# Refining a minibinder against a Malvaceae leucine-rich repeat protein

The starting design was a 67-residue minibinder that laid a β-sheet and a helix against its target, a leucine-rich repeat-containing N-terminal plant-type domain-containing protein from Malvaceae. All structures and binding changes described here were computed, not measured.

Target sequence: MMAVLLLHFIVSFSSKTTDISTDRSTLLALKAHVVSDPRNFLTTNWPVDISICNWVGVTCESRNQRVIALNLFNLSLSGTIPPDMGNLSFLTWLNIGYNNFHDLLPVQLTNLYRLKFISMSDNNFHGEISSWVGYFPELQ

Starting binder sequence: MEIKSNKGERIIVKIKKDDDTYTLYIKYVRLSDGRLFIDLGNIKSTKEEVKELQKKLEEFLKKIEEE

Structure prediction before any mutation:
Amino acid sequence: MMAVLLLHFIVSFSSKTTDISTDRSTLLALKAHVVSDPRNFLTTNWPVDISICNWVGVTCESRNQRVIALNLFNLSLSGTIPPDMGNLSFLTWLNIGYNNFHDLLPVQLTNLYRLKFISMSDNNFHGEISSWVGYFPELQ
Amino acid sequence: MEIKSNKGERIIVKIKKDDDTYTLYIKYVRLSDGRLFIDLGNIKSTKEEVKELQKKLEEFLKKIEEE
Repeated sequence: MMAVLLLHFIVSFSSKTTDISTDRSTLLALKAHVVSDPRNFLTTNWPVDISICNWVGVTCESRNQRVIALNLFNLSLSGTIPPDMGNLSFLTWLNIGYNNFHDLLPVQLTNLYRLKFISMSDNNFHGEISSWVGYFPELQ
Repeated sequence: MEIKSNKGERIIVKIKKDDDTYTLYIKYVRLSDGRLFIDLGNIKSTKEEVKELQKKLEEFLKKIEEE
């Protein structure tokens, strides 16, 4: 009885509840993983003293102010994609194509079940991608 | 290679080999009522990583043929 209650309690706490503070932390982690921003896009348009919903390239839904779209298309950004990106649980639209992102695509991106659009084309990603095959049919 | 389900879902894989380096071009498309477009673009992979992808695609193909 006690072990069953503990397991149920653990499962309940393992269910990620995210909010706009989670979205903010995620986008700050992404900014921190950019090692080159030659157009000063993030430097200029992602200031820490305003809401992330007013950042250029970031779109939030109106009711709960959660990030639903991220557009960093063709900005010559260099860096890596942090696993924290899997915490943008309301994301429906992601374009980071035509940049110089490198290293691995983090498997945590397969946590994003609301995605309707992803483009990561024309970057320098490496690695194993087979886990993504099981993810595609789970998308809504 | 293109795998299509009877629901119109498609996974499109192209593989370019240069000596010991593989470049994978992977797209997943679900048309009709809810447009879904995933383009992972050009992923540099090893031969062993390509083999693991092929295994998963074969498993996926068997699943959609059973539908």

The binder's fourth strand paired backbone to backbone with the target at Lys116, Ile118 and Met120, and again at Phe125 and Gly127. Side chains from the binder's sheet covered the target's Ile129, Trp132 and Phe136, while its helix ran from target Gly127 to Pro137. Each candidate was made from, and compared with, the parent sequence, meaning the best design up to that point.

## 1. Y28L

The binder's Tyr28, on the third strand, rested against target Phe136. Under Y28L, predicted affinity fell sharply, and the candidate had no reliable bound structure. Leucine is greasy but lacks tyrosine's flat ring and hydroxyl, so hydrophobicity alone was probably insufficient here.

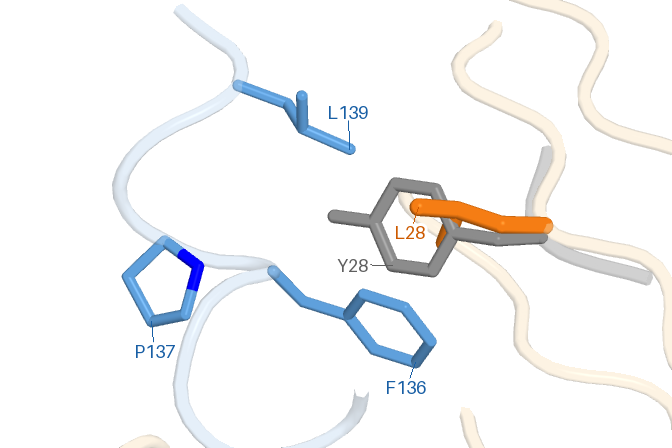
Y28L is shown near target Phe136, Pro137 and Leu139, with the old side chain gray, the new one orange and target residues blue. Dashes in these pictures mark polar contacts in a single prediction; the text counts only contacts that most of the models share.

## 2. R30L and L53I

This candidate combined R30L with L53I. On the binder's third strand, Arg30 hydrogen-bonded to the backbone of target Phe136 and Leu139; on its helix, Leu53 touched target Ser130. With both mutations, affinity was expected to fall, and the binder's placement became uncertain. Leucine cannot replace arginine's hydrogen bonds, and β-branched isoleucine suits helices less well, but either could have been responsible.

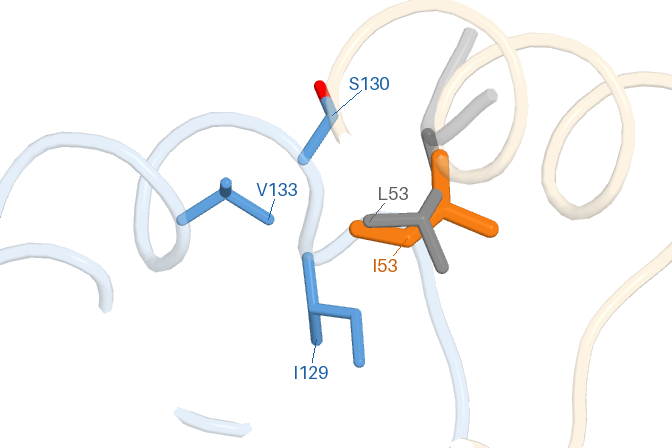
L53I is shown with target Ile129, Ser130 and Val133.

## 3. E49I

Glu49, in the binder's helix, lay against the target loop at Gly127 and Glu128. When E49I was applied, modelled binding weakened greatly, leaving no trustworthy arrangement of the two chains. A stiff, nonpolar side chain may have fitted poorly against this polar stretch.

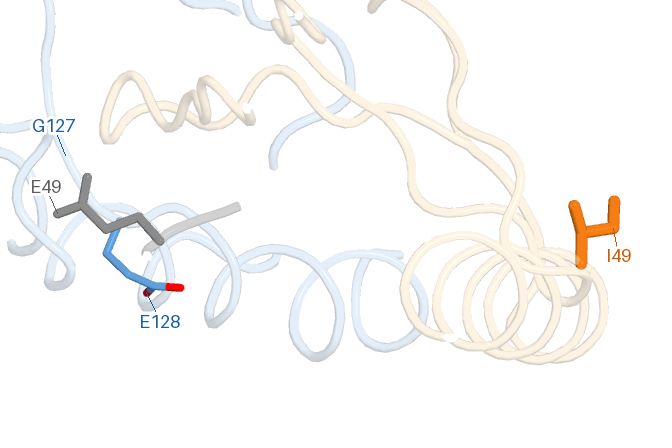
E49I, laid onto the earlier design's pose, is shown with target Gly127 and Glu128.

## 4. R30I

R30I changed only the binder arginine that bonded to the backbone of target Phe136 and Leu139. Under this mutation, computed affinity dropped steeply, and no dependable complex emerged. Both nonpolar replacements of Arg30 had now appeared in poorer candidates, suggesting that the carbonyls near the end of the target's helix favored a long hydrogen-bond donor.

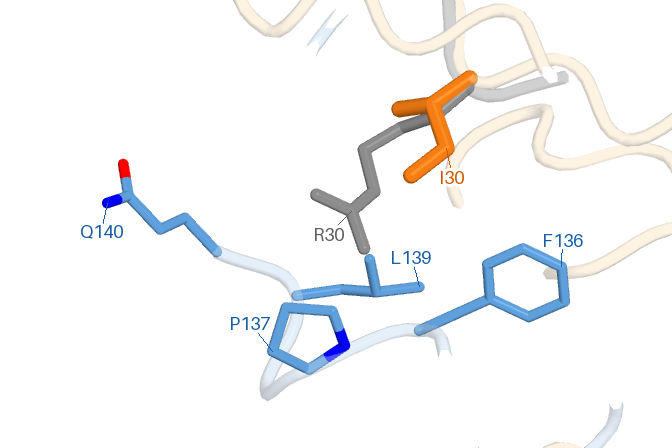
R30I is shown with target Phe136, Pro137, Leu139 and Gln140.

## 5. E49R

E49R reversed the charge of binder Glu49, beside target Gly127 and Glu128. Carrying it, the binder was predicted to lose affinity, and its position was unresolved. Arginine might have attracted Glu128, yet it fell short of glutamate, as isoleucine had. Glutamate's particular shape or hydrogen bonding probably mattered more than charge pairing.

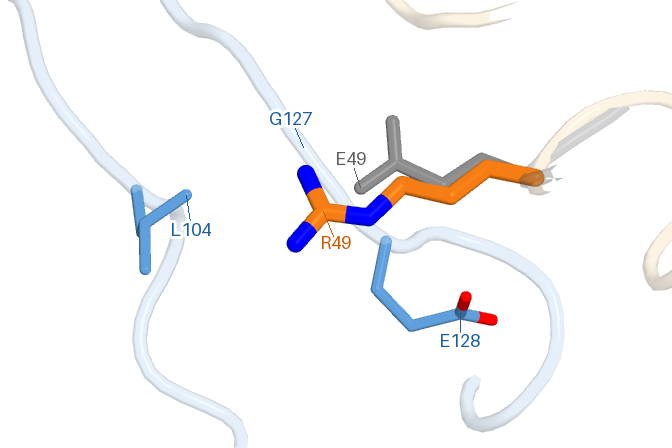
E49R is shown with target Leu104, Gly127 and Glu128.

## 6. I11R and F60L

I11R altered a second-strand binder residue that touched target Phe136, and F60L altered a helix residue that covered target Val133 and Pro137. When both were applied, predicted binding became much weaker, with no convincing docked structure. Placing a charge beside this hydrophobic patch and shrinking its aromatic cover were both plausible causes, which this candidate could not separate.

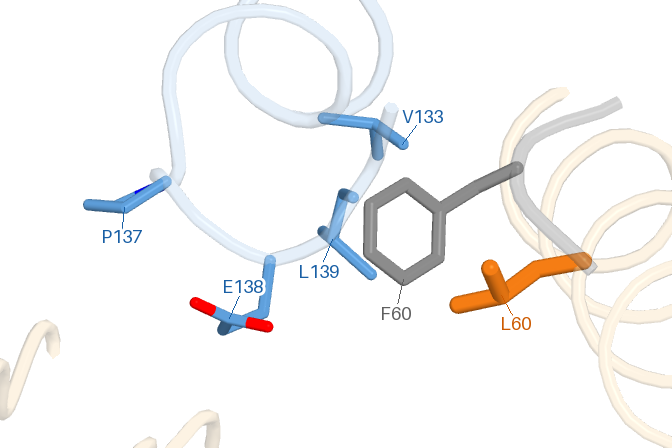
F60L is shown with target Val133, Pro137, Glu138 and Leu139.

## 7. K56A

The binder's Lys56 extended from the helix against target Ser130 and Val133. Under K56A, predicted affinity went up, and the candidate became the parent sequence.

Ala56 touched the same residues, although binder Glu52 and Leu53 drew away from Ser130 and Arg30 lost its bond to Phe136. The gain therefore did not seem to come from added contacts. Alanine favors helices and may have fitted between the chains without the cost of confining a flexible, charged side chain.

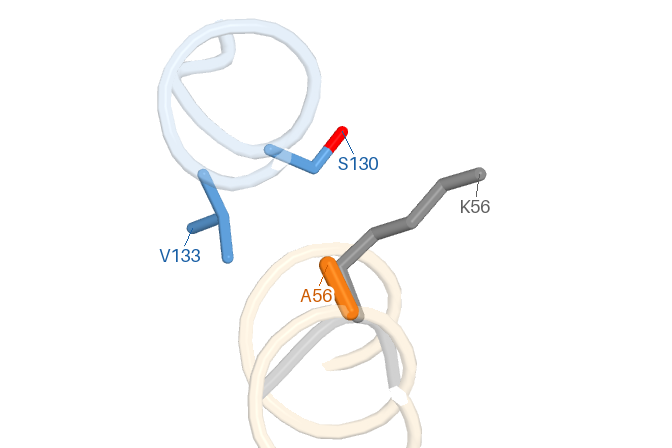
K56A is shown with target Ser130 and Val133.

## 8. S45F

Ser45, on the binder's fourth strand, hydrogen-bonded to the backbone of target Gly127. With S45F, affinity was expected to fall a long way, and the binder could not be placed with confidence. Phenylalanine removed the hydroxyl and probably crowded a spot where the backbones ran close together.

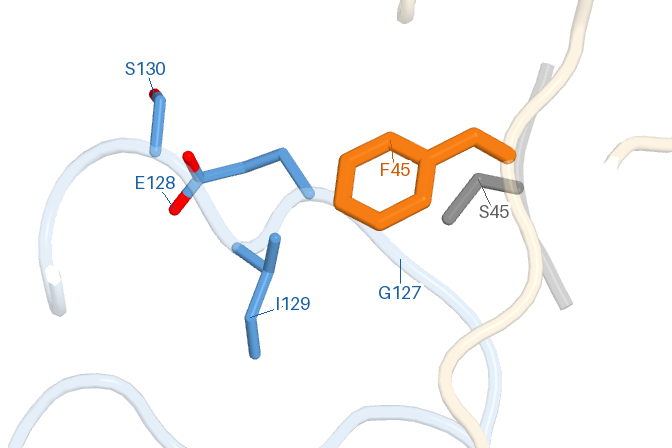
S45F, laid onto the earlier design's pose, is shown with target Gly127, Glu128, Ile129 and Ser130.

## 9. I26L and F37Y

This candidate paired I26L with F37Y. Binder Ile26, on the third strand, touched target Ile129; Phe37, on the fourth, leaned on target Phe117 and made backbone hydrogen bonds with Lys116 and Ile118. When the pair was applied, modelled binding persisted essentially unchanged, and neither mutation was retained.

Tyr37 kept phenylalanine's contacts, and Leu26 additionally reached Phe136. Binder Ile38 and Ile43 gained target Trp132 and Leu105 respectively, while Asn42 lost its bonds to the backbone of target Asp122 and Asn123. These shifts may have balanced out.

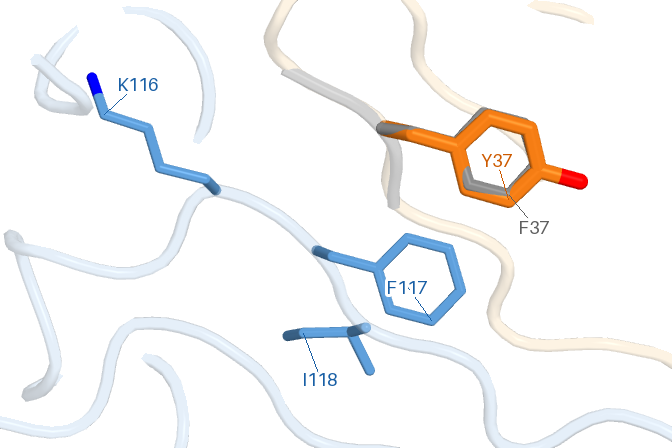
F37Y is shown with target Lys116, Phe117 and Ile118.

## 10. I43V

The binder's Ile43, on the fourth strand, sat against target Phe125 and His126. Under I43V, computed affinity held steady, so the parent sequence stayed. Val43 touched Leu105, His126 and Ile129, while binder Leu40 and Leu53 lost Ile129. The site apparently accommodated either β-branched side chain by redistributing its packing.

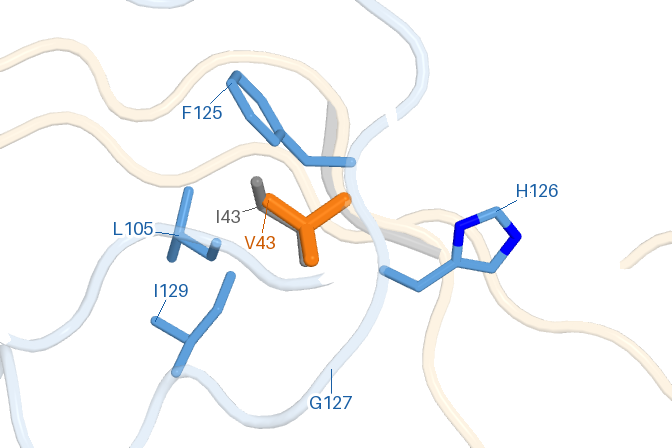
I43V is shown with target Leu105, Phe125, His126, Gly127 and Ile129.

## 11. L53V

In the parent sequence, the helix residue Leu53 contacted target Ile129. Carrying L53V, the binder was predicted to bind more weakly. Val53 still touched Ile129 and added Ser130, and binder Arg30 settled against Leu139, but Leu40 lost Ile129 and Asn42 lost its backbone bonds. Valine, like the isoleucine tried earlier, is β-branched and may have suited this helical position less well than leucine.

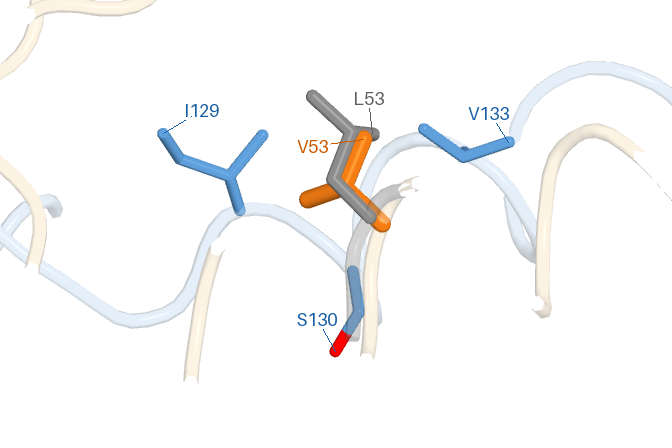
L53V is shown with target Ile129, Ser130 and Val133.

## 12. L24V

Leu24, on the binder's third strand, only grazed target Ile129 in the parent sequence. When L24V was applied, modelled binding strengthened, and the mutation joined K56A in the parent sequence.

Although smaller, Val24 packed against Ile129. Binder Leu40 shifted from Ile129 to Met120, Ile43 reached Leu105, and Asn42 released Asp122 and Asn123. Valine's preference for strands may have helped the sheet settle against the target.

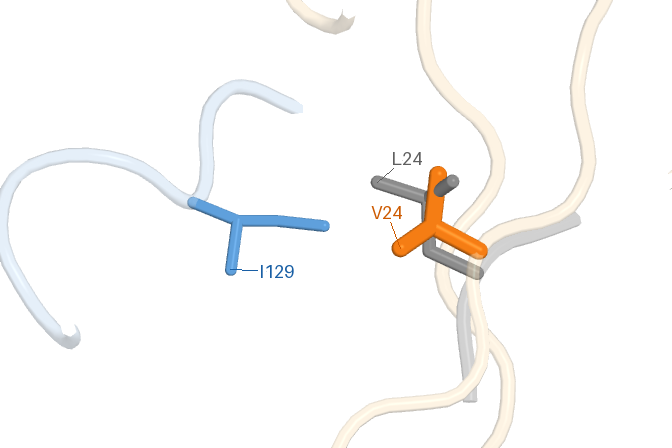
L24V is shown with target Ile129.

## 13. G34D

Gly34, in a binder loop, barely brushed target Lys116. Under G34D, predicted affinity stayed about level, and the mutation was not kept. Asp34 made no lasting contact with the target. The nearby lysine offered a salt bridge in principle, but the aspartate probably remained exposed to solvent.

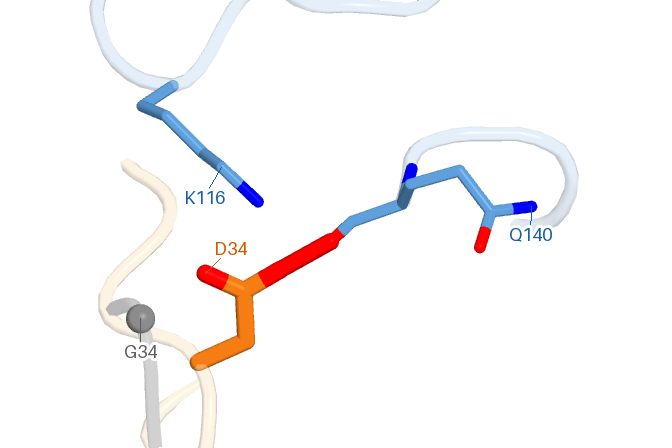
G34D is shown with target Lys116 and Gln140.

## 14. E49K and L53D

E49K and L53D both changed the binder's helix. Glu49 lay against target Gly127 and Glu128, now also hydrogen-bonding to the Glu128 backbone, and Leu53 touched Ile129. With both mutations, affinity was expected to fall sharply, and no credible bound structure was obtained. Lysine may have disrupted that hydrogen bond, and aspartate put a charge beside a hydrophobic residue; their separate effects were unknown.

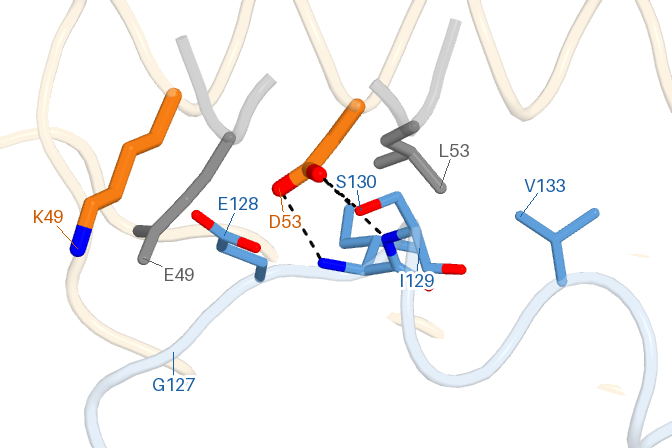
E49K and L53D are shown with target Gly127, Glu128, Ile129, Ser130 and Val133.

## 15. E52R

The binder's Glu52, also on the helix, made only glancing contact with target Ser130. When E52R was applied, computed binding remained much the same, and the parent sequence stood.

Arg52 packed against target Glu128 and formed a salt bridge with it. However, binder Glu49 lost its backbone bond and lay close to the like charge of Glu128, while Ile26 lost Phe136. These costs may have offset the new bridge.

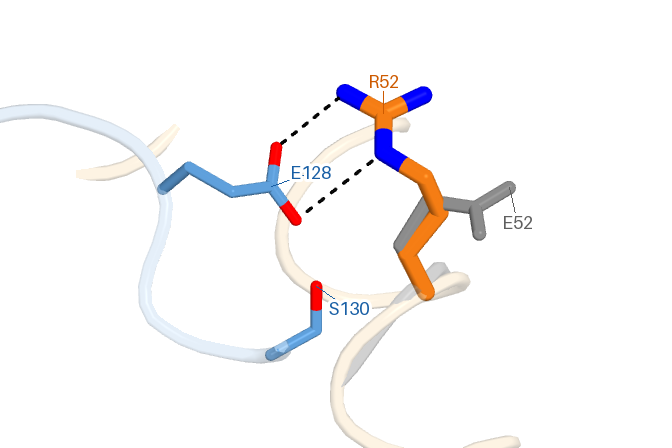
E52R is shown with target Glu128 and Ser130.

## 16. L40I

Leu40, on the binder's fourth strand, packed against target Met120 and Trp132. Under L40I, predicted affinity went down. Ile40 kept both partners and added Leu105, and binder Asn42 regained its bonds to Asp122 and Asn123. The contacts did not explain the decline.

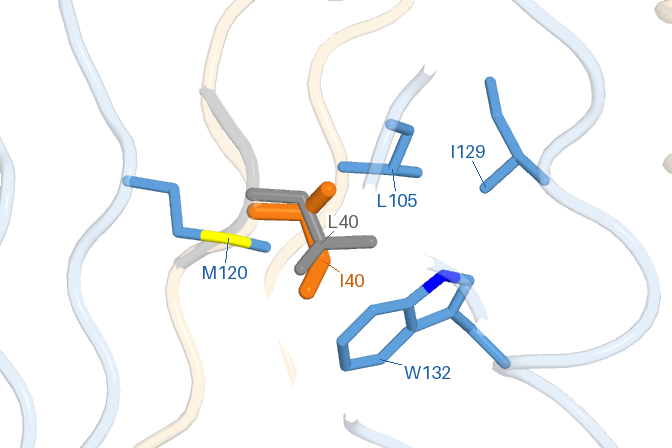
L40I is shown with target Leu105, Met120, Ile129 and Trp132.

## 17. L36I and F37Y

L36I and F37Y changed neighbors on the binder's fourth strand. Leu36 touched target Lys116 and Leu139, while Phe37 lay on Phe117 and paired with the backbone of Lys116 and Ile118. Carrying both, the binder was predicted to gain affinity, and this candidate became the parent sequence.

The new residues kept the same partners, so the contacts offered no explanation. Isoleucine may have stabilized the strand, but neither mutation was tested alone, and neither could be credited individually.

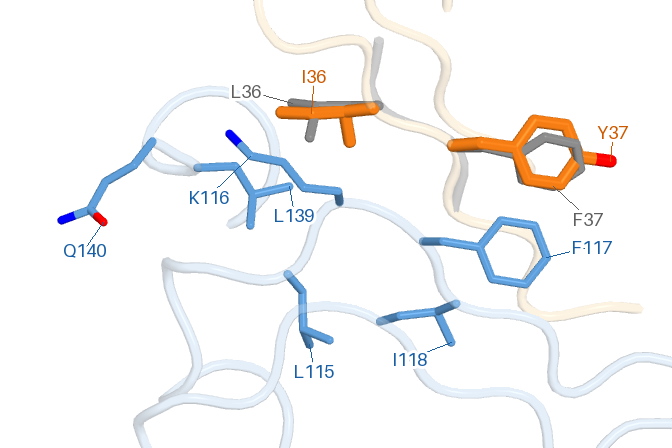
L36I and F37Y are shown with target Leu115, Lys116, Phe117, Ile118, Leu139 and Gln140.

## 18. Y37E

The binder's Tyr37 rested on target Phe117 and bonded through its backbone to Lys116 and Ile118. When Y37E was applied, modelled binding held roughly steady, and tyrosine was retained. Glu37 preserved these contacts, while binder Arg30 exchanged its bond to Phe136 for packing on Leu139. Position 37 seemed to contribute mainly through its backbone.

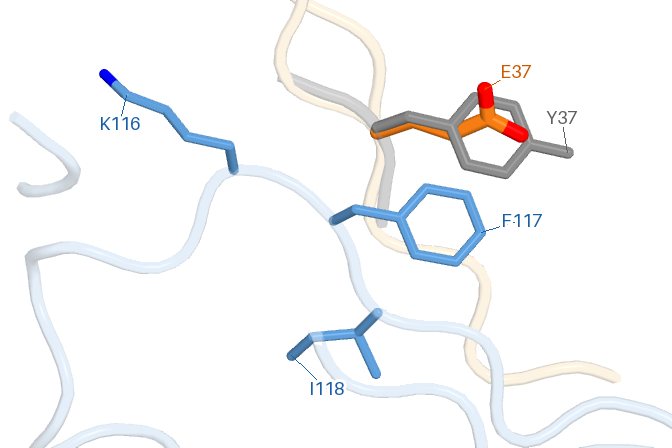
Y37E is shown with target Lys116, Phe117 and Ile118.

## What the target favors

The best design was candidate 17, carrying L24V, L36I, F37Y and K56A. It was predicted to bind far better than the starting design, with a confidently modelled interface.

Final binder sequence: MEIKSNKGERIIVKIKKDDDTYTVYIKYVRLSDGRIYIDLGNIKSTKEEVKELQKALEEFLKKIEEE

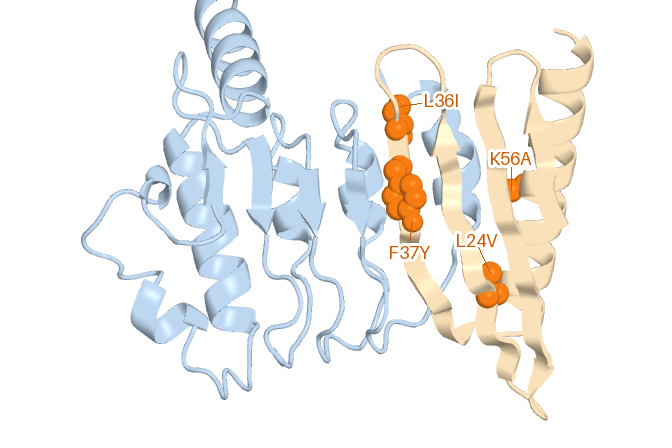
The final complex is shown with the target pale blue, the binder pale orange and the side chains that differ from the start as orange spheres.

The predictions favored a binder strand that paired with the target backbone through positions 37, 39 and 44, with some freedom of side chain at 37. Beside it, they favored hydrophobic cover for target Met120, Ile129, Trp132, Val133 and Phe136. On the binder, this meant valine at 24, tyrosine at 28, leucine at 40 and 53, and small alanine at 56. Ile11 and Phe60, changed only together, were best left in place, and the pair Ile36 and Tyr37 improved the predicted fit at the target's strand.

Around this core, the predictions favored binder Arg30, Ser45 and Glu49, each able to hydrogen-bond to the target's backbone. They argued against nonpolar replacements at these positions, positive charge at 49 and β-branching at 40 or 53. Charges added at binder positions 34 and 52 brought no predicted gain, even when a salt bridge formed.